# A nanobody against a bacterial cupin

The target is a bacterial Cupin type-2 domain-containing protein.

Target sequence: MKLFDLQEFAKFGSDKPFRELLFDSPNLRVLNFNFEPGQEMPVHSHPGDSEVALLILEGEGMFTGGAQDVPARAGVLQIMPVSQPHGLKAKTRLRLLVFIAPTL

Starting nanobody, numbered sequentially: QVQLVETGGGLVQAGGSLRLSCATSGFDLDDYIVGWYRQAPGKERELVASIANGDMTRYADSVKGRFTISRDNAKNTISLEMNSLKPDDTAVYYCNILDAFGIGPSNWGQGTQVTVSS

A model of the two together, with the target as the first chain:
Amino acid sequence: MKLFDLQEFAKFGSDKPFRELLFDSPNLRVLNFNFEPGQEMPVHSHPGDSEVALLILEGEGMFTGGAQDVPARAGVLQIMPVSQPHGLKAKTRLRLLVFIAPTL
Amino acid sequence: QVQLVETGGGLVQAGGSLRLSCATSGFDLDDYIVGWYRQAPGKERELVASIANGDMTRYADSVKGRFTISRDNAKNTISLEMNSLKPDDTAVYYCNILDAFGIGPSNWGQGTQVTVSS
């Protein structure tokens, strides 16, 4: 059993989003990304059968990569195949939890 | 193509210390997440320590307070200082990297063997 308390003081990067690897096994990878306003996860995709889930922990922004941008806010969860274009733009300070399963 | 070479393993008594090194191919290490992993006989590979941009580090509970991960950007190396070693730390240790999206290479290196005798 692994336990993570994500309520500790969050860190943010000035040039690039802050990134942190929480857990990494053959079946599951968990990362935390924290954004200052205007920072983004550029639209991308990756070959393979894995799925990615994006959970907004705090803040507001837009999910990108689809036909139109979709509002993202705390508590919203987006799940898609890694092969489907996806990204995120932060409007406010934003904390994101990312799950990839199985790992790539 | 990213290349990672692990060194520094060996045989050590319980309570002893080792320093592992991971030599990289000269990329800007701050653009990647680097992890040290270990695989004991008959077990799956597990994440032991990681370092990301802004020198953010994280450790598995089993090694907190005993292991320290660090980077030297001038030498393009990531180190794992292991103190107060225990027989349960016996494993092959690997380093690996993830890109800005959390995606890693498909290949693992050969690793470096750490053996801790009682």
């Amino acid at each position: 059993m692994k336990l993570f308390d994500l309520q500790e003081f969050a860190k943010f990067g000035s040039d690039k989003p802050f990134r942190e690897l929480l857990f990494d096994s053959p079946n599951l990878r968990v990362l935390n990304f924290n954004f200052e306003p205007g920072q983004e996860m550029p639209v991308h995709s990756h070959p393979g059968d894995s799925e990615v889930a994006l959970l907004i922990l705090e803040g507001e922004g837009m999910f990108t990569g689809g036909a139109q941008d979709v509002p993202a806010r705390a508590g919203v969860l987006q799940i898609m195949p890694v092969s489907q274009p996806h990204g995120l733009k932060a409007k406010t300070r934003l904390r994101l939890l990312v799950f990839i399963a199985p790992t790539l | 193509q990213v290349q990672l070479v692990e060194t520094g393993g060996g045989l050590v008594q319980a309570g002893g210390s080792l320093r592992l090194s991971c030599a990289t191919s000269g990329f800007d290490l701050d653009d990647y997440i680097v992890g040290w992993y270990r695989q004991a006989p008959g077990k799956e590979r597990e994440l032991v320590a990681s370092i990301a941009n802004g020198d953010m580090t994280r450790y598995a509970d089993s090694v907190k307070g005993r292991f320290t991960i660090s980077r030297d950007n001038a030498k393009n190396t990531i180190s794992l200082e292991m103190n107060s070693l225990k027989p349960d730390d016996t494993a092959v240790y690997y380093c690996n990297i993830l890109d800005a999206f959390g995606i890693g290479p498909s290949n693992w290196g050969q690793g470096t063997q750490v053996t801790v005798s009682s």

All structures and binding effects here come from a prediction model, not from laboratory measurement.

## CDR3 and its neighbouring loops

The first mutant, F101L, replaces a CDR3 ring that packs against the target's Met41 and His44. Computed binding goes down. Leucine reaches Pro42 and His44 but not Met41, and the binder's Gly102 loses its backbone hydrogen bond to target Arg29. A flat ring probably fits this surface better.

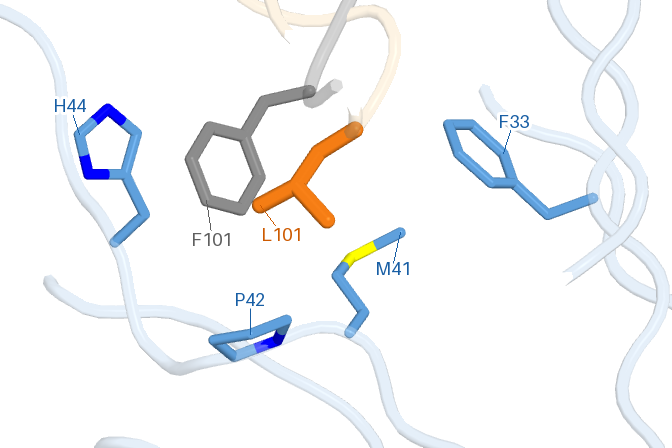
F101L beside target Phe33, Met41, Pro42 and His44, with the old side chain gray, the new one orange and the target blue. In every panel, a dashed line is a polar contact in that particular model; the text counts only contacts that most of the models share.

G54R changes a CDR2 glycine that has no steady contact with the target. The predicted effect is strongly negative, and the model cannot place the nanobody with confidence. The loop may need glycine's backbone freedom, or may lack room for arginine.

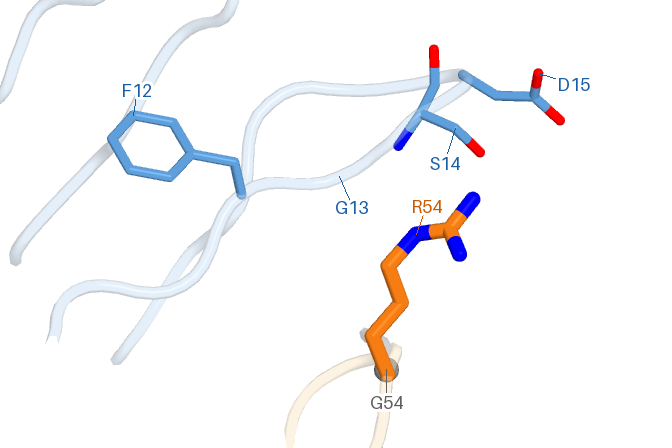
G54R laid onto the earlier design's pose, near target Phe12, Gly13, Ser14 and Asp15.

In CDR1, I33L alters a side chain resting on the target's Arg19 and Leu21. Computed binding hardly moves, so isoleucine stays. Leucine keeps Arg19 and lets go of Leu21, while new CDR2 packing on target Phe18 and Glu20 may offset losses elsewhere.

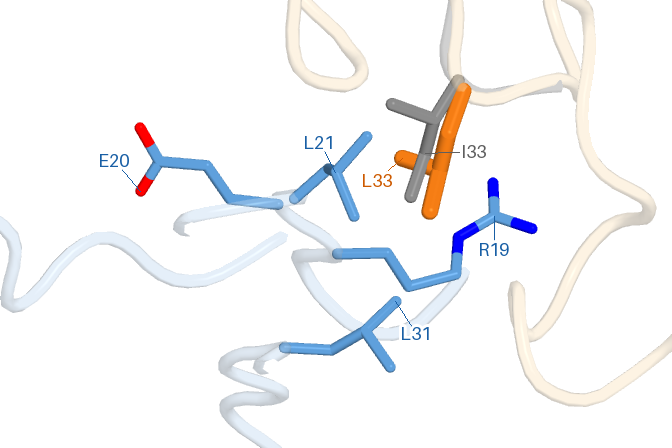
I33L with target Arg19, Glu20, Leu21 and Leu31.

The next mutant pairs L98S with F101Y. The binder's Leu98 lies against target Leu21 and Arg29, and its Phe101 against Met41 and His44. Together they send computed binding down. Ser98 holds no steady contact, and Tyr101 sits on target Phe33 and Pro42 instead. Lost nonpolar packing at 98 is a plausible cause, but the two effects cannot be separated.

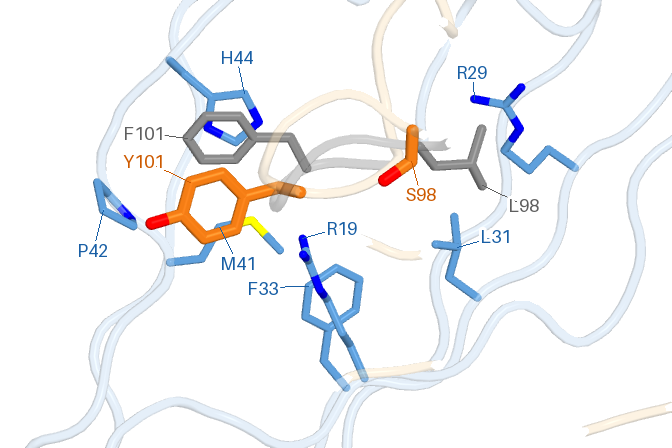
L98S and F101Y with target Arg19, Arg29, Leu31, Phe33, Met41, Pro42 and His44.

I103L reshapes the CDR3 residue that touches the target's His46 and Leu104. The predicted effect is neutral, and the starting design remains the running best. Leucine keeps His46 and trades Leu104 for target Ile100, suggesting that either aliphatic shape can serve here.

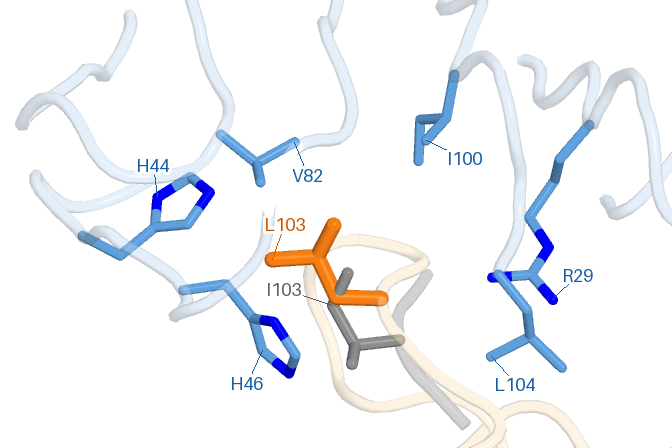
I103L among target Arg29, His44, His46, Val82, Ile100 and Leu104.

A100E puts an acid where the binder's alanine only grazes target Arg19 and Phe33. Computed binding goes up, making this the running best. Glutamate merely brushes those residues and Pro42, so direct contact explains little. Longer-range attraction to Arg19 may help, as may the new packing of binder Ile33 on target Glu20 and binder Ala52 on Phe18 and Glu20.

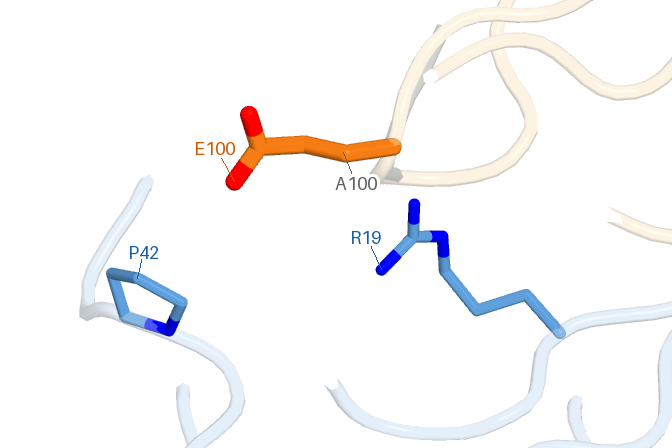
A100E near target Arg19 and Pro42.

## CDR2 along the target's Phe18 strand

With Glu100 in place, M56S shortens a methionine lying against target Phe9, Lys11 and Phe18. The predicted effect is positive, and the substitution is kept. Serine gives up Phe9 but still packs on Lys11 and Phe18, and now hydrogen-bonds to Lys11. A small polar group seems a better partner for that lysine than a long, greasy chain.

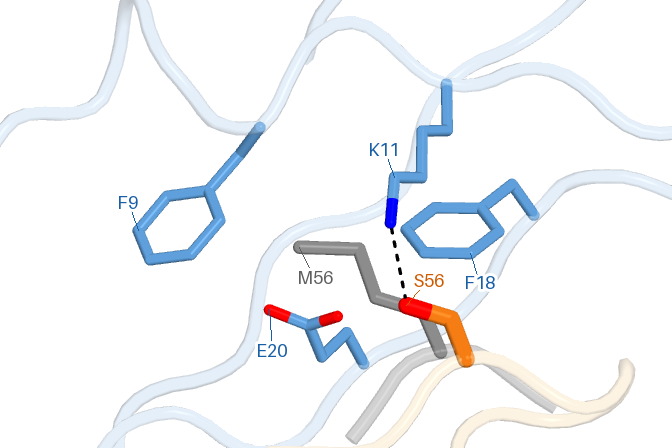
M56S with target Phe9, Lys11, Phe18 and Glu20.

Nearby, A52S adds a hydroxyl to a binder residue that sits on the target's Phe18 and Glu20. Computed binding goes up, and Ser52 joins the running best. Its partners are unchanged, so the contacts leave the gain unexplained. A small, uncharged polar group may suit the neighbouring glutamate.

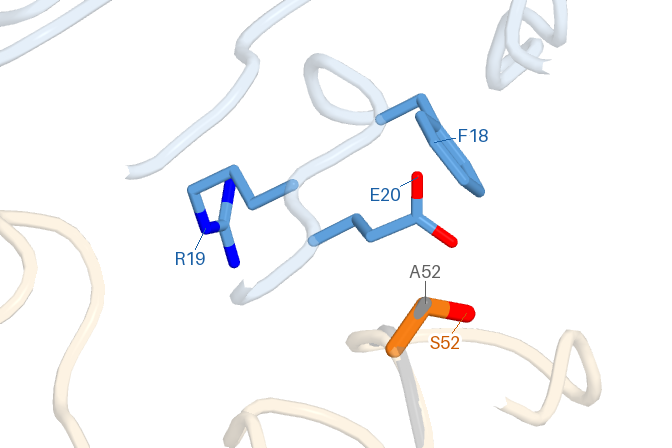
A52S against target Phe18, Arg19 and Glu20.

## CDR3 around the target's Arg19 and Arg29

F101W enlarges the binder's ring, which by now rests on target Pro42 and His44. The predicted effect is negative. Tryptophan keeps both and spreads onto Pro17, Arg19, Phe33 and Met41, but the binder's Asn53 loses its packing on Phe18 and its backbone-to-backbone hydrogen bond with Arg19. The broader footprint may come at the cost of CDR2's fit.

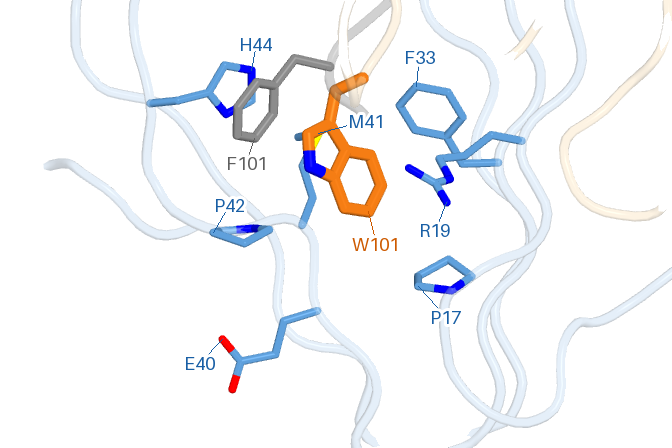
F101W with target Pro17, Arg19, Phe33, Glu40, Met41, Pro42 and His44.

L98I and G104S arrive together. In the running best, Leu98 packs on target Leu21 and Arg29, while Gly104 only skims Arg29. Computed binding goes up, and both are carried forward. Ile98 keeps leucine's partners, while Ser104 hydrogen-bonds to Arg29 and pairs its backbone with that of target Leu104. The binder's Ser50 also packs on Leu21. The hydrogen bonds are an attractive explanation, though neither substitution is tested alone.

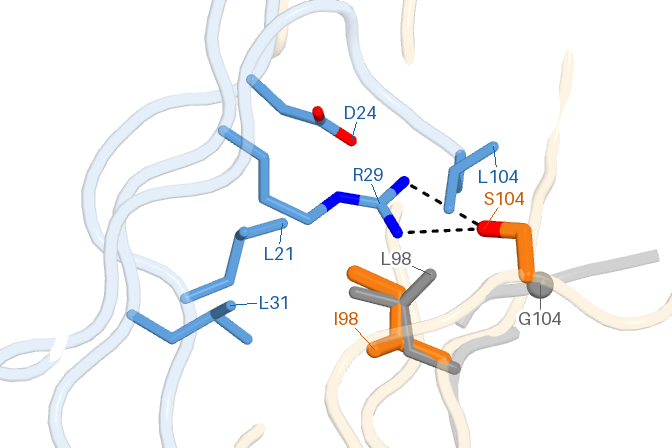
L98I and G104S with target Leu21, Asp24, Arg29, Leu31 and Leu104.

The next mutant combines two reversions, E100A and S104G. The binder's Glu100 lightly touches target Arg19 and Phe33, and its Ser104 bonds to Arg29 and Leu104. Computed binding goes down sharply. Ala100 packs on Arg19, but Gly104 makes neither hydrogen bond, and the salt bridge from binder Asp31 to Arg19 disappears. Weaker polar contacts at both arginines probably contribute, in unknown shares.

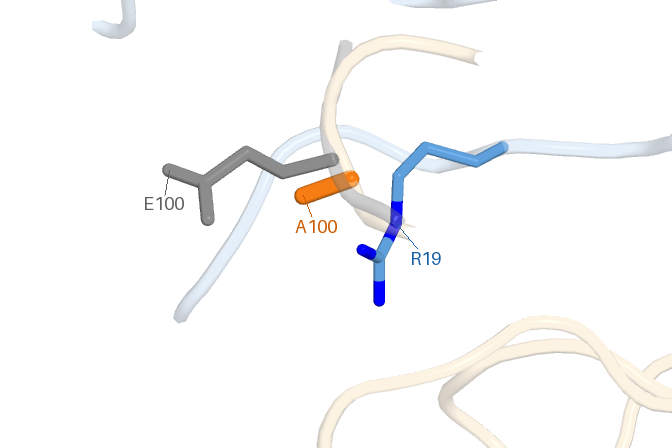
E100A beside target Arg19.

## Both sides of the Arg19 strand, from CDR2 to CDR3

S52A removes the hydroxyl from the binder's serine on target Phe18 and Glu20. The predicted effect is negative, in agreement with the earlier forward substitution. Alanine touches the same residues, but binder Asp31 loses its packing on Lys16 and its salt bridge to Arg19. Serine may therefore work indirectly, by helping to seat the neighbouring loops.

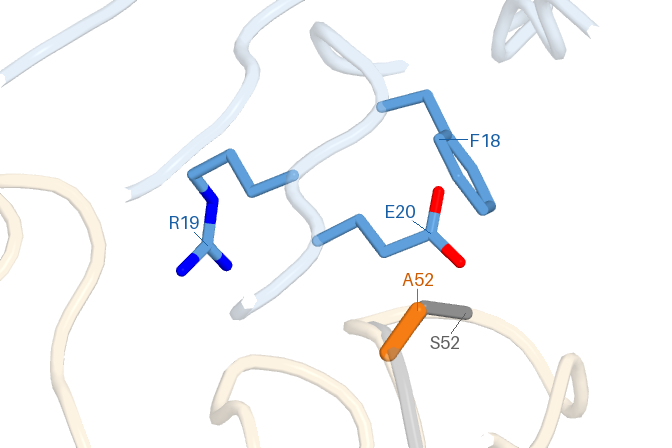
S52A with target Phe18, Arg19 and Glu20.

D99W swaps a CDR3 aspartate at the fringe of target Arg19 for a large aromatic. Computed binding goes down steeply. Tryptophan makes only glancing contact with target Leu31, and the nanobody shifts, losing the salt bridge from its Asp31 to Arg19 and some CDR2 packing. Added bulk, lost charge or both could be responsible.

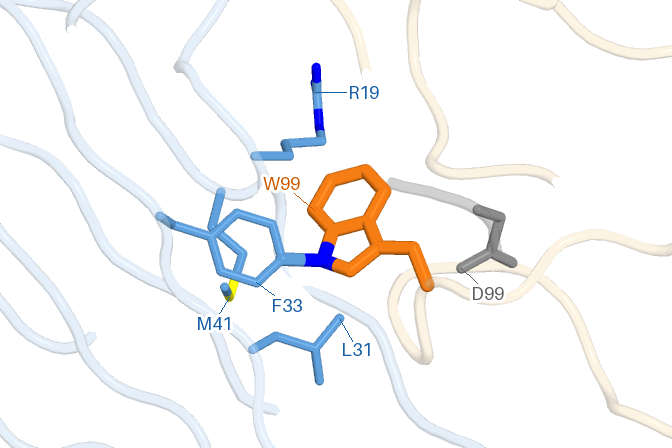
D99W near target Arg19, Leu31, Phe33 and Met41.

E100I makes the next binder residue hydrophobic, replacing the glutamate that grazes target Arg19 and Phe33. Here the predicted effect is large and negative. Isoleucine does pack on Arg19, yet binder Asp31 loses its salt bridge to that arginine. Since glutamate outdoes both alanine and isoleucine, charge probably matters more than packing at this position.

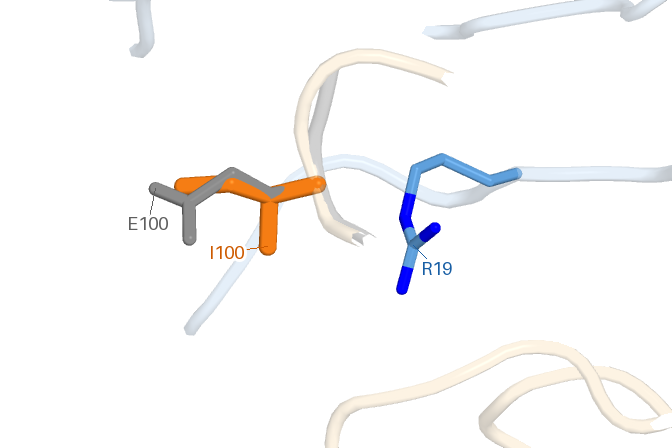
E100I beside target Arg19.

R58M and I98K change the binder's Arg58, which lies on target Phe4, Phe9 and Leu22, and its Ile98, which lies on Leu21 and Arg29. Computed binding goes a long way down. Met58 keeps arginine's partners. Lys98 forms a salt bridge with target Asp24, but leaves Leu21 and brings positive charge close to Arg29. That repulsion is a reasonable suspect, although R58M cannot be cleared.

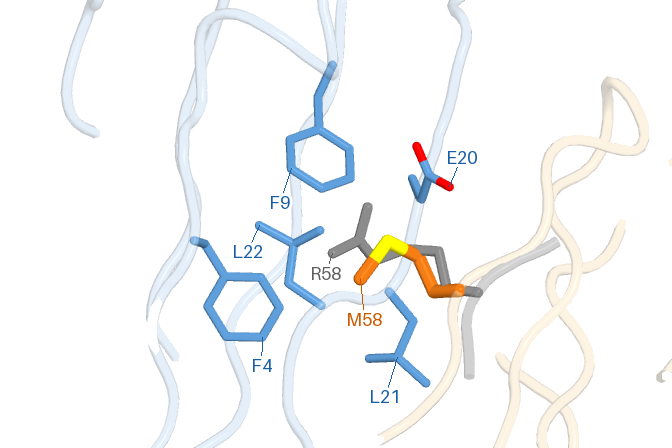
R58M with target Phe4, Phe9, Glu20, Leu21 and Leu22.

S52D places a carboxylate where the binder's serine meets target Phe18 and Glu20. The predicted effect is negative. Aspartate still packs on Phe18 but sits close to the like charge of Glu20, and binder Ser50 and Asn53 lose packing. Repulsion is the likely cause, consistent with a site that prefers polarity without negative charge.

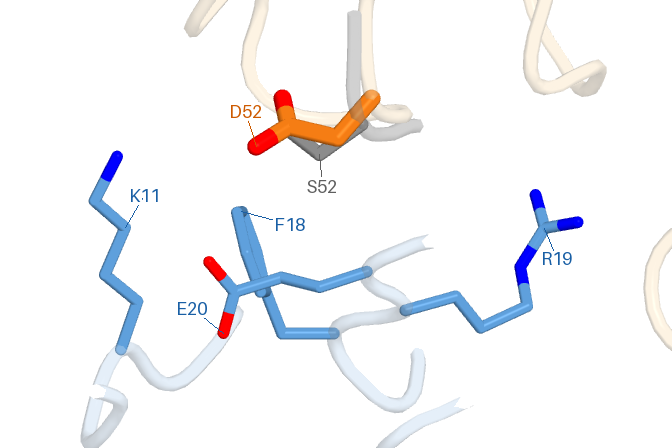
S52D with target Lys11, Phe18, Arg19 and Glu20.

## The whole interface

The best design overall carries A52S, M56S, L98I, A100E and G104S. Its computed binding is far above that of the starting nanobody, and its interface is predicted with confidence.

Final sequence: QVQLVETGGGLVQAGGSLRLSCATSGFDLDDYIVGWYRQAPGKERELVASISNGDSTRYADSVKGRFTISRDNAKNTISLEMNSLKPDDTAVYYCNIIDEFGISPSNWGQGTQVTVSS

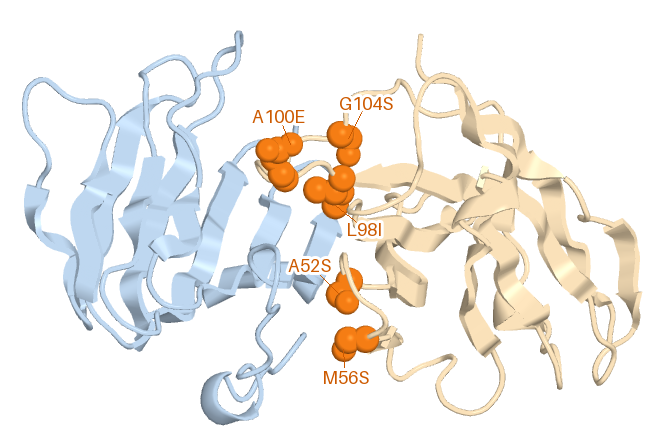
The final complex, with the target pale blue, the binder pale orange and side chains that differ from the start shown as orange spheres.

The predictions favor a binder that meets the target's Lys16 and Arg19 with acidic residues: Asp31 for the salt bridges, and Asp99 and Glu100 nearby. Along the Phe18 strand they favor small, uncharged polar side chains, with Ser52 beside target Glu20, Ser56 bonding to Lys11 and Asn53 holding the target's backbone. The binder's Tyr37 and Leu47 cover Asp24, and its Arg58 lies on Phe4, Phe9 and Leu22.

In CDR3, the favored pattern is an aliphatic residue at 98 against target Leu21 and Arg29, phenylalanine at 101 on Pro42 and His44, and a hydrogen-bonding serine at 104, whose benefit is seen only alongside Ile98. Binder positions 33 and 103 accept isoleucine or leucine.

The predictions argue against arginine at binder position 54, tryptophan at 99 or 101, leucine at 101, a nonpolar residue at 100, an acid facing target Glu20 and, less certainly, a lysine beside Arg29. Extra local contact is not enough if the neighbouring loops lose their hold on the target.